# Mutating a Minibinder Against an Rrf2 Family Regulator

The target was an Rrf2 family transcriptional regulator from Clostridia.

Target sequence: MKLSTKGKYGLYAMYYLAQHFGQGCQPLKAVAESGVPEDYLEQLLGTLRRAGLVATVRGAQGGYALAKPPEEITVGDIIDVLEGPLNISECVGDESCCRRAGQCRSRQVWEYLSRSINQVLQSITLRDMLEQESFGGPDVTKELMQ

Starting minibinder: SRLLRMIESGRMTDEEFDLFDALLEAEAPDDDTLEELYDAAARVKDEGGEEGERFALRVFRHLRRYRRRARQ

Backbone model:
Amino acid sequence: MKLSTKGKYGLYAMYYLAQHFGQGCQPLKAVAESGVPEDYLEQLLGTLRRAGLVATVRGAQGGYALAKPPEEITVGDIIDVLEGPLNISECVGDESCCRRAGQCRSRQVWEYLSRSINQVLQSITLRDMLEQESFGGPDVTKELMQ
Amino acid sequence: SRLLRMIESGRMTDEEFDLFDALLEAEAPDDDTLEELYDAAARVKDEGGEEGERFALRVFRHLRRYRRRARQ
């Protein structure tokens, strides 16, 4: 499974805004230092604004900021807005692939994996990203394995 | 749409970019359609390596230029 350019760039932009939360609005050019191409970044921030994750101020002194504190925005929130539901296989994304959904054992495995991935993403806030050096550490991994 | 198919081709000559710009002006896509066009260019980048990235960056530039002019 691989995140799209849209999902990766959105997370880069949101992380940059989290780093500067409380330091005033960030102009487009500053947010582009996140590594997102400026010409695409404006569109992407527009999508995030419509979803309620980014706030904007218009004018020459304007810019972008998180709409909520970093501890209130999860990676899952961002990915849901930008990618929609993450499905591991075609069977998870379309129940019609298995006419007897309760009888399709492999679909059940992929559904479980997809939910587990979404739960991990929902457990990680932008605050966590600022403060933690690793998310593959024992605490997160042990929780998923239990 | 024709704009979407041009982007999805993954390549355009300079003349085709001129046509793309003319079609943007003629069709005057709304914000939702523009988002679809941006997403299509991003998908070309996802699939196309360095050449796809160069193409997508160029498409982003043309779309942003149009969007800023249309907002005036």

All structures and binding outcomes described here were computed, not measured.

Trial 1. The starting design served as the baseline, meaning the best design so far, and received F60→H and R61→A in helix 4. F60 had rested against the target's D39 and Y40, and R61 against its D39. Predicted affinity fell sharply, and the mutations were discarded. The model could not place the variant reliably. Histidine is smaller and more polar than phenylalanine and may have covered Y40 poorly, though the shortening at 61 could also have mattered.

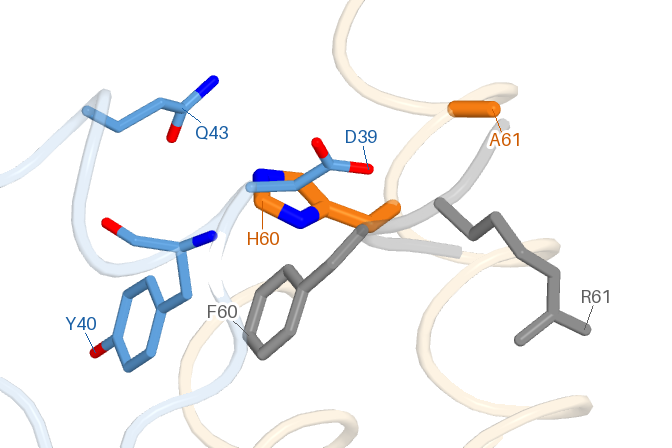
F60→H and R61→A near target D39, Y40 and Q43, with old side chains in gray, new ones in orange and target residues in blue. The close-ups each come from a single predicted structure, whose polar contacts are dashed; only those that persist from model to model count as bonds in the text.

Trial 2. Y38→L and D39→P altered neighbors in helix 3. The binder's Y38 had lain against target Y40 and Q43, while its D39 formed a salt bridge with target K6. The variant was far less likely to bind, by the model, and was dropped. No dependable complex emerged. Proline lacks the backbone NH that a helix needs and may have distorted this one, while leucine offered no flat ring to the target.

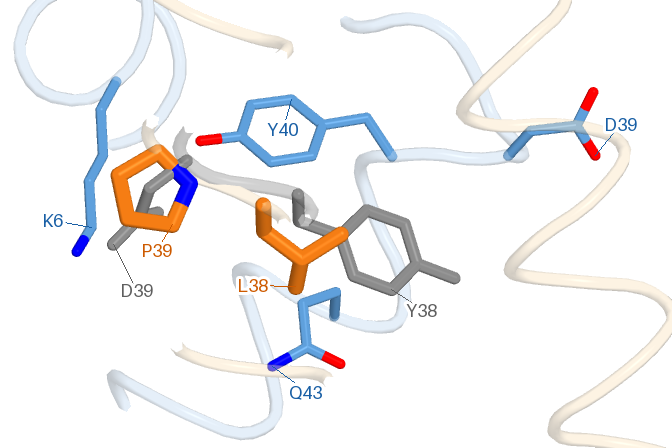
Y38→L and D39→P beside target K6, Y40 and Q43.

Trial 3. D39→N removed the charge that paired with target K6, and F60→W enlarged the ring lying on target D39 and Y40. Predicted affinity rose greatly, and this design became the baseline. N39 still touched K6 and now hydrogen-bonded to target Y40, while W60 reached P37 in a target loop. Elsewhere, the binder's K45 gained a hydrogen bond to target T5, and its E35 lost a salt bridge to K6. The broader indole plausibly buried more surface, although the two mutations were not tested separately.

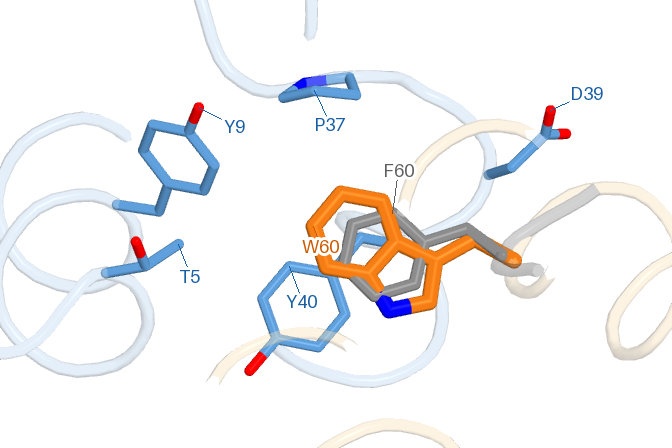
F60→W with target P37, D39 and Y40.

Trial 4. W60→Y was combined with R67→I, both in helix 4. W60 had spanned target P37, D39 and Y40, and R67 had made a salt bridge to target E42 and a hydrogen bond to Q43. The result was a much poorer predicted binder, so the baseline stood. Its position on the target was uncertain. Isoleucine can make neither of arginine's polar bonds, and tyrosine may have been too small to replace the indole.

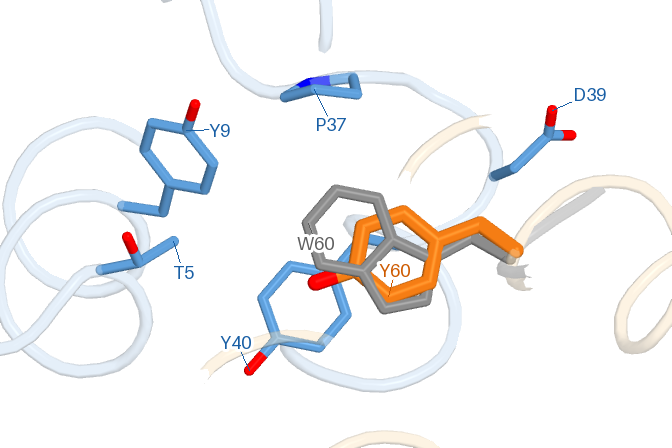
W60→Y with target P37, D39 and Y40.

Trial 5. The mutations were D46→A and R67→M. In helix 3, D46 had sat against target S4 and T5, hydrogen-bonding to both the backbone and the side chain of T5. R67 had engaged target E42 and Q43. Together they were predicted to weaken binding severely and were set aside. With no trustworthy structure, the likely explanation is chemical: two nonpolar replacements would leave polar groups on the target without partners.

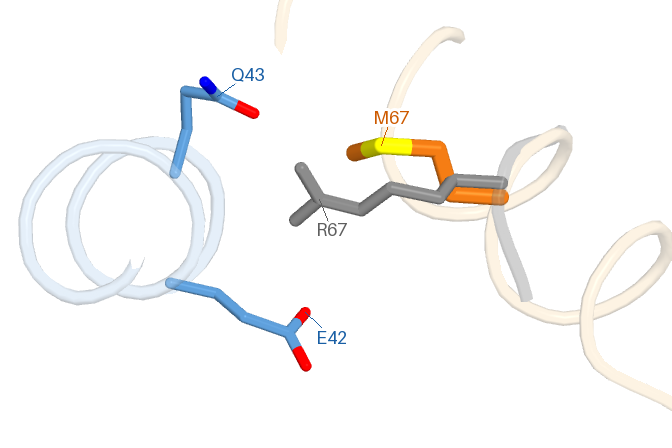
R67→M near target E42 and Q43.

Trial 6. E35→A and N39→L changed helix 3. E35 had touched target Q43, hydrogen-bonded to T47 and paired with R50, while N39 had contacted target K6 and Y40. The pair was expected to hurt considerably and was not kept. The model found no convincing arrangement of the chains. Alanine is too short and uncharged to engage R50, and leucine, though similar to asparagine in size, cannot hydrogen-bond to Y40.

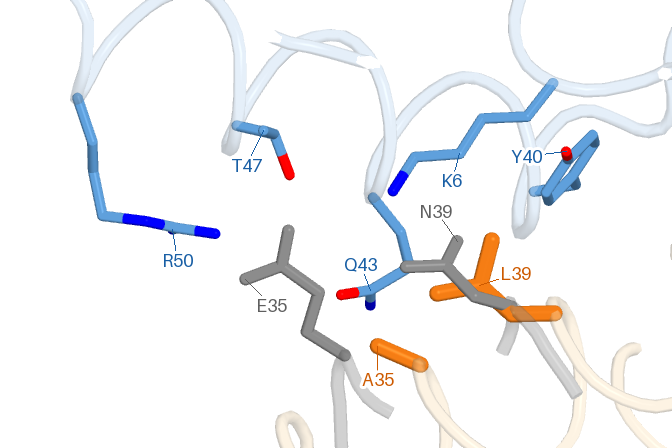
E35→A and N39→L among target K6, Y40, Q43, T47 and R50.

Trial 7. N39→D restored the original acid beside target K6 and Y40, and A42→L enlarged a small helix 3 residue nestled against target T5 and Y40. Predicted affinity fell, leaving the baseline in place. The binder's D39 regained its salt bridge and kept the hydrogen bond to Y40, and L42 additionally touched target K6 and Y9. However, the binder's K45 lost its hold on T5 and bonded to Y9 instead. Leucine may have crowded a snug site, so that its extra contacts came at a neighbor's expense.

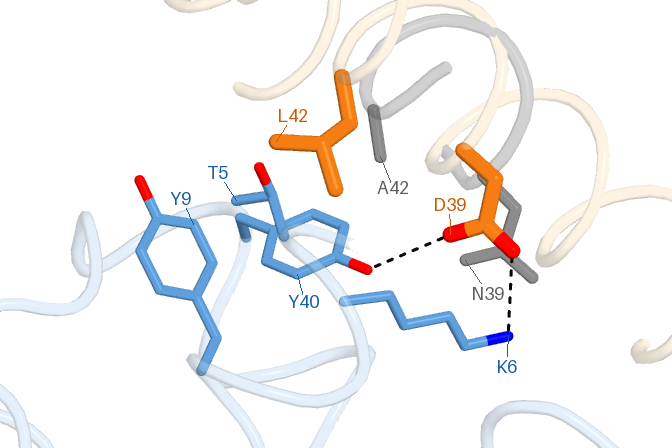
A42→L and N39→D with target T5, K6, Y9 and Y40.

Trial 8. L19→E changed a helix 2 residue with no lasting target contact, and Y38→F removed the hydroxyl from the ring against target Y40 and Q43. This was a better predicted binder and became the baseline. F38 kept the same partners, E19 stayed off the interface, and the binder's K45 added a hydrogen bond to target Y9. The hydroxyl appeared dispensable, but the contacts did not show which mutation produced the gain.

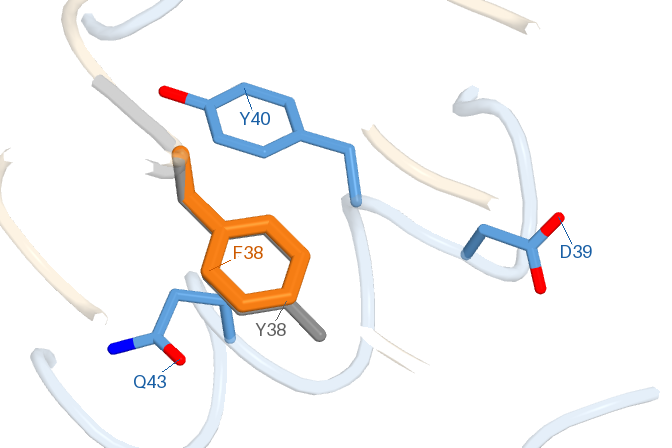
Y38→F beside target Y40 and Q43.

Trial 9. D46→N neutralized the aspartate that held target S4 and T5, and L57→K put a charge on the helix 4 residue touching target P37. By the model, binding became much less likely, and neither mutation was retained. No reliable pose was obtained. T5 lies at the start of a helix, where exposed backbone NH groups favor a carboxylate, so an amide may have been a weaker partner. Lysine may also have suited the nonpolar proline poorly.

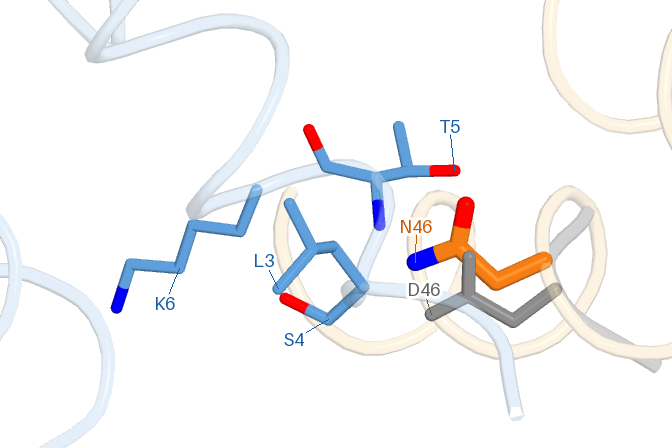
D46→N near target S4, T5 and K6.

Trial 10. D46→E lengthened the acid bonded to target T5, and R61→L replaced a residue that only grazed target D39. Predicted affinity fell steeply, so the baseline was unchanged. The variant could not be docked with confidence. Because R61 made so little contact, suspicion fell mainly on glutamate, whose extra methylene could have misaligned the hydrogen bonds despite preserving the charge.

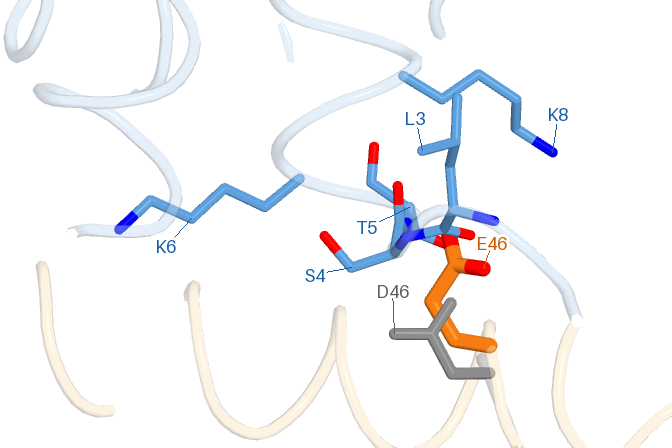
D46→E near target S4, T5 and K6.

Trial 11. E35→R and R67→D reversed two charges. E35 had formed a salt bridge with target R50, and R67 with target E42. These mutations were expected to hurt badly and were rejected. The model gave no credible complex. Each replacement would face a target residue of its own charge, probably turning attraction into repulsion at both sites.

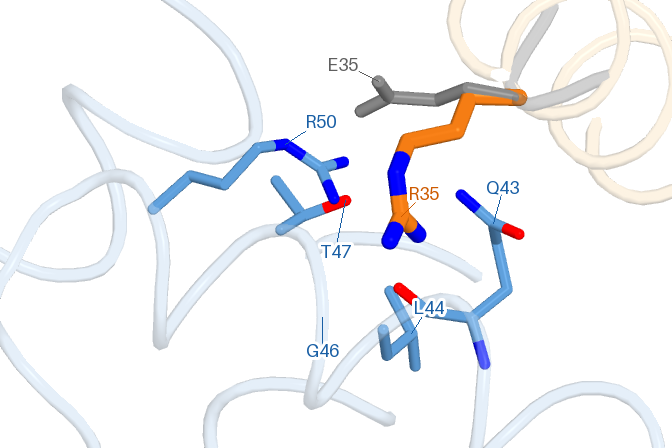
E35→R near target Q43, T47 and R50.

Trial 12. F38→M replaced the ring against target Y40 and Q43, while R61→H changed the arginine at the fringe of target D39. The variant was a far poorer predicted binder and went no further. Its binding geometry remained unresolved. Methionine is hydrophobic but flexible, and may not have reproduced the flat face of phenylalanine. A cost from histidine could not be excluded.

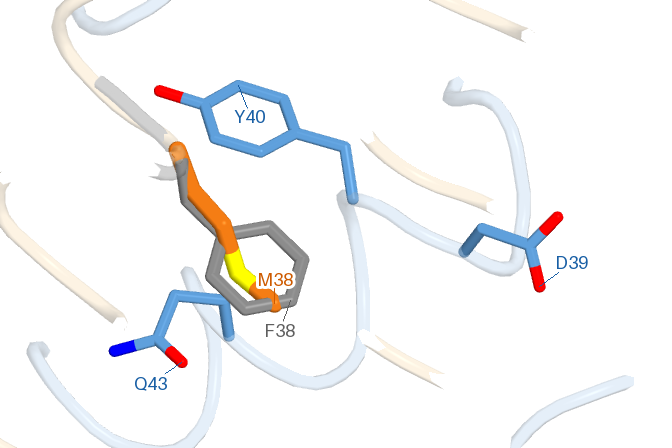
F38→M beside target D39, Y40 and Q43.

Trial 13. F38→D was paired with R64→S. F38 had covered target Y40 and Q43, and R64, in helix 4, had made salt bridges to target E38, D39 and E42. The changes were predicted to weaken binding greatly and were abandoned. The binder's D38 still touched Y40 and Q43, but S64 reached only target D39, with a hydrogen bond. The binder's R71 picked up E42, while its A42 and K45 lost target Y40 and Y9, respectively. Removing a positive charge and adding a negative one near an acidic patch was probably costly, as was losing the ring.

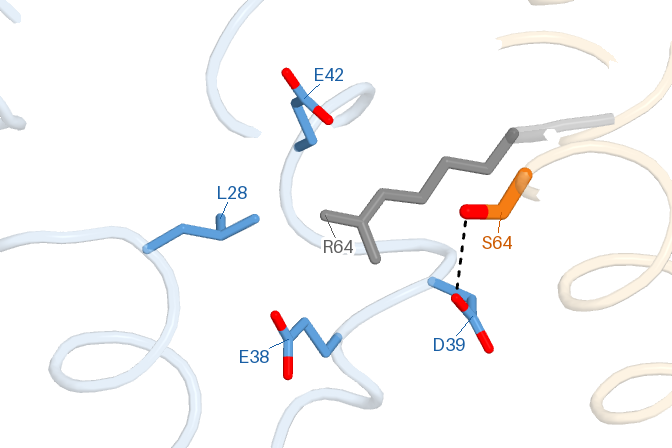
R64→S with target E38, D39 and E42.

Trial 14. E35→Q and R67→H substituted polar, largely neutral residues for the partners of target R50 and E42. The baseline stayed, as the variant was much less likely to bind, by the model. No well-defined pose was found. Both replacements can form hydrogen bonds, which suggested that polarity alone was insufficient and that charge or reach mattered at one or both sites.

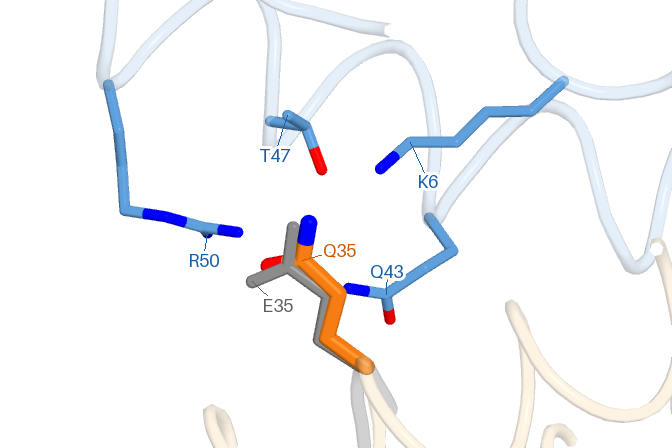
E35→Q near target Q43, T47 and R50.

Trial 15. N39→R changed the residue beside target K6 and Y40, and R67→Y changed the partner of target E42 and Q43. Predicted affinity fell a long way, and both were discarded. The model did not settle on a reliable complex. Arginine at 39 would bring bulk and positive charge close to K6, while tyrosine at 67 could not maintain the salt bridge. Either might have been responsible.

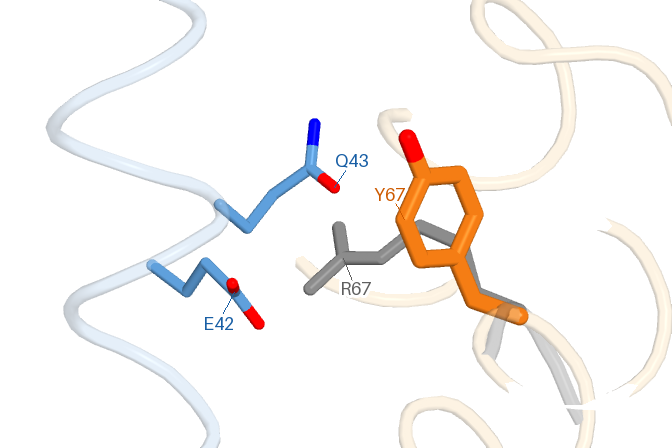
R67→Y near target E42 and Q43.

Trial 16. A42→L again enlarged the residue against target T5 and Y40, this time with W60→F, which shrank the ring spanning target P37, D39 and Y40. The combination was expected to hurt substantially and was not adopted. F60 no longer reached P37. As in trial 7, L42 added contacts with target K6 and Y9 while the binder's K45 lost T5. The recurrence supported crowding by leucine, and the larger decline was consistent with a further cost from losing tryptophan.

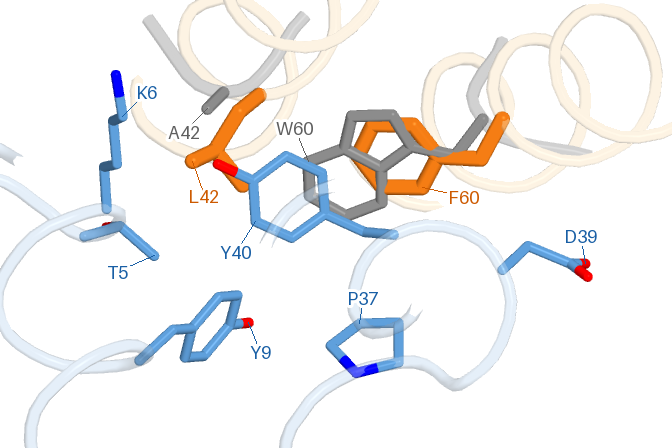
A42→L and W60→F with target T5, K6, Y9, P37, D39 and Y40.

Trial 17. F38→Y and N39→D restored two starting residues, one against target Y40 and Q43, the other against target K6 and Y40. Predicted affinity was essentially unchanged, and the baseline was retained. Y38 kept the same partners. The binder's D39 held its hydrogen bond to Y40 and, like E35, formed a salt bridge with K6, while K45 lost its hydrogen bond to target Y9. Unless opposing effects canceled, both positions accepted either residue, pointing to W60 as the main gain in trial 3 and L42 as the liability in trial 7.

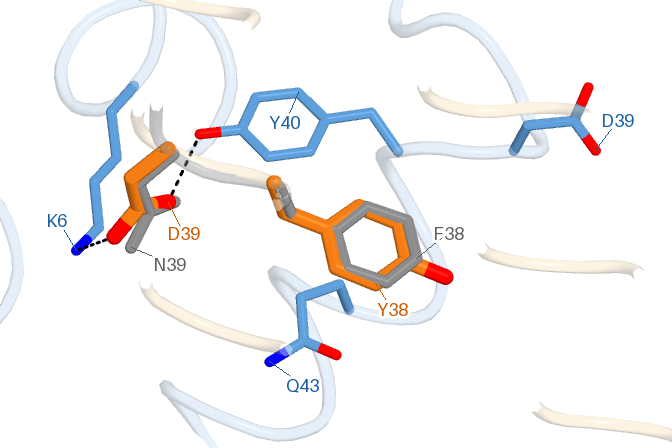
F38→Y and N39→D with target K6, Y40 and Q43.

The best design came from trial 8 and carried L19→E, Y38→F, D39→N and F60→W. It was a far better predicted binder than the starting design, with a confidently modelled interface.

Final sequence: SRLLRMIESGRMTDEEFDEFDALLEAEAPDDDTLEELFNAAARVKDEGGEEGERFALRVWRHLRRYRRRARQ

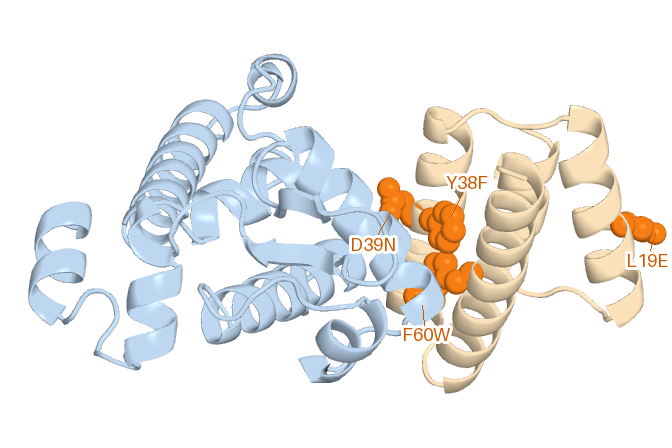
The final complex, with the target in pale blue, the binder in pale orange and side chains that differ from the start as orange spheres.

The predictions favor a binder that uses helices 3 and 4 to surround the target's Y40. They prefer tryptophan at binder position 60, reaching target P37 alongside L57, and phenylalanine or tyrosine at 38. Position 42 is best kept as small as alanine, and 39 suits asparagine or aspartate, which can hydrogen-bond to Y40.

Around this center, the predictions favor matched polar partners: the binder's D46 for target S4 and T5, K45 for target T5 and Y9, E35 for target T47 and R50, R64 for the target's acidic E38, D39 and E42, and R67 for target E42 and Q43. They disfavor smaller rings at 60, nonaromatic residues at 38, bulk at 42, proline within helix 3, and neutralizing or reversing the charges at 35, 46, 64 and 67. Even lengthening the acid at 46 appears risky. Because every trial changed two residues, these preferences for single positions remain inferences.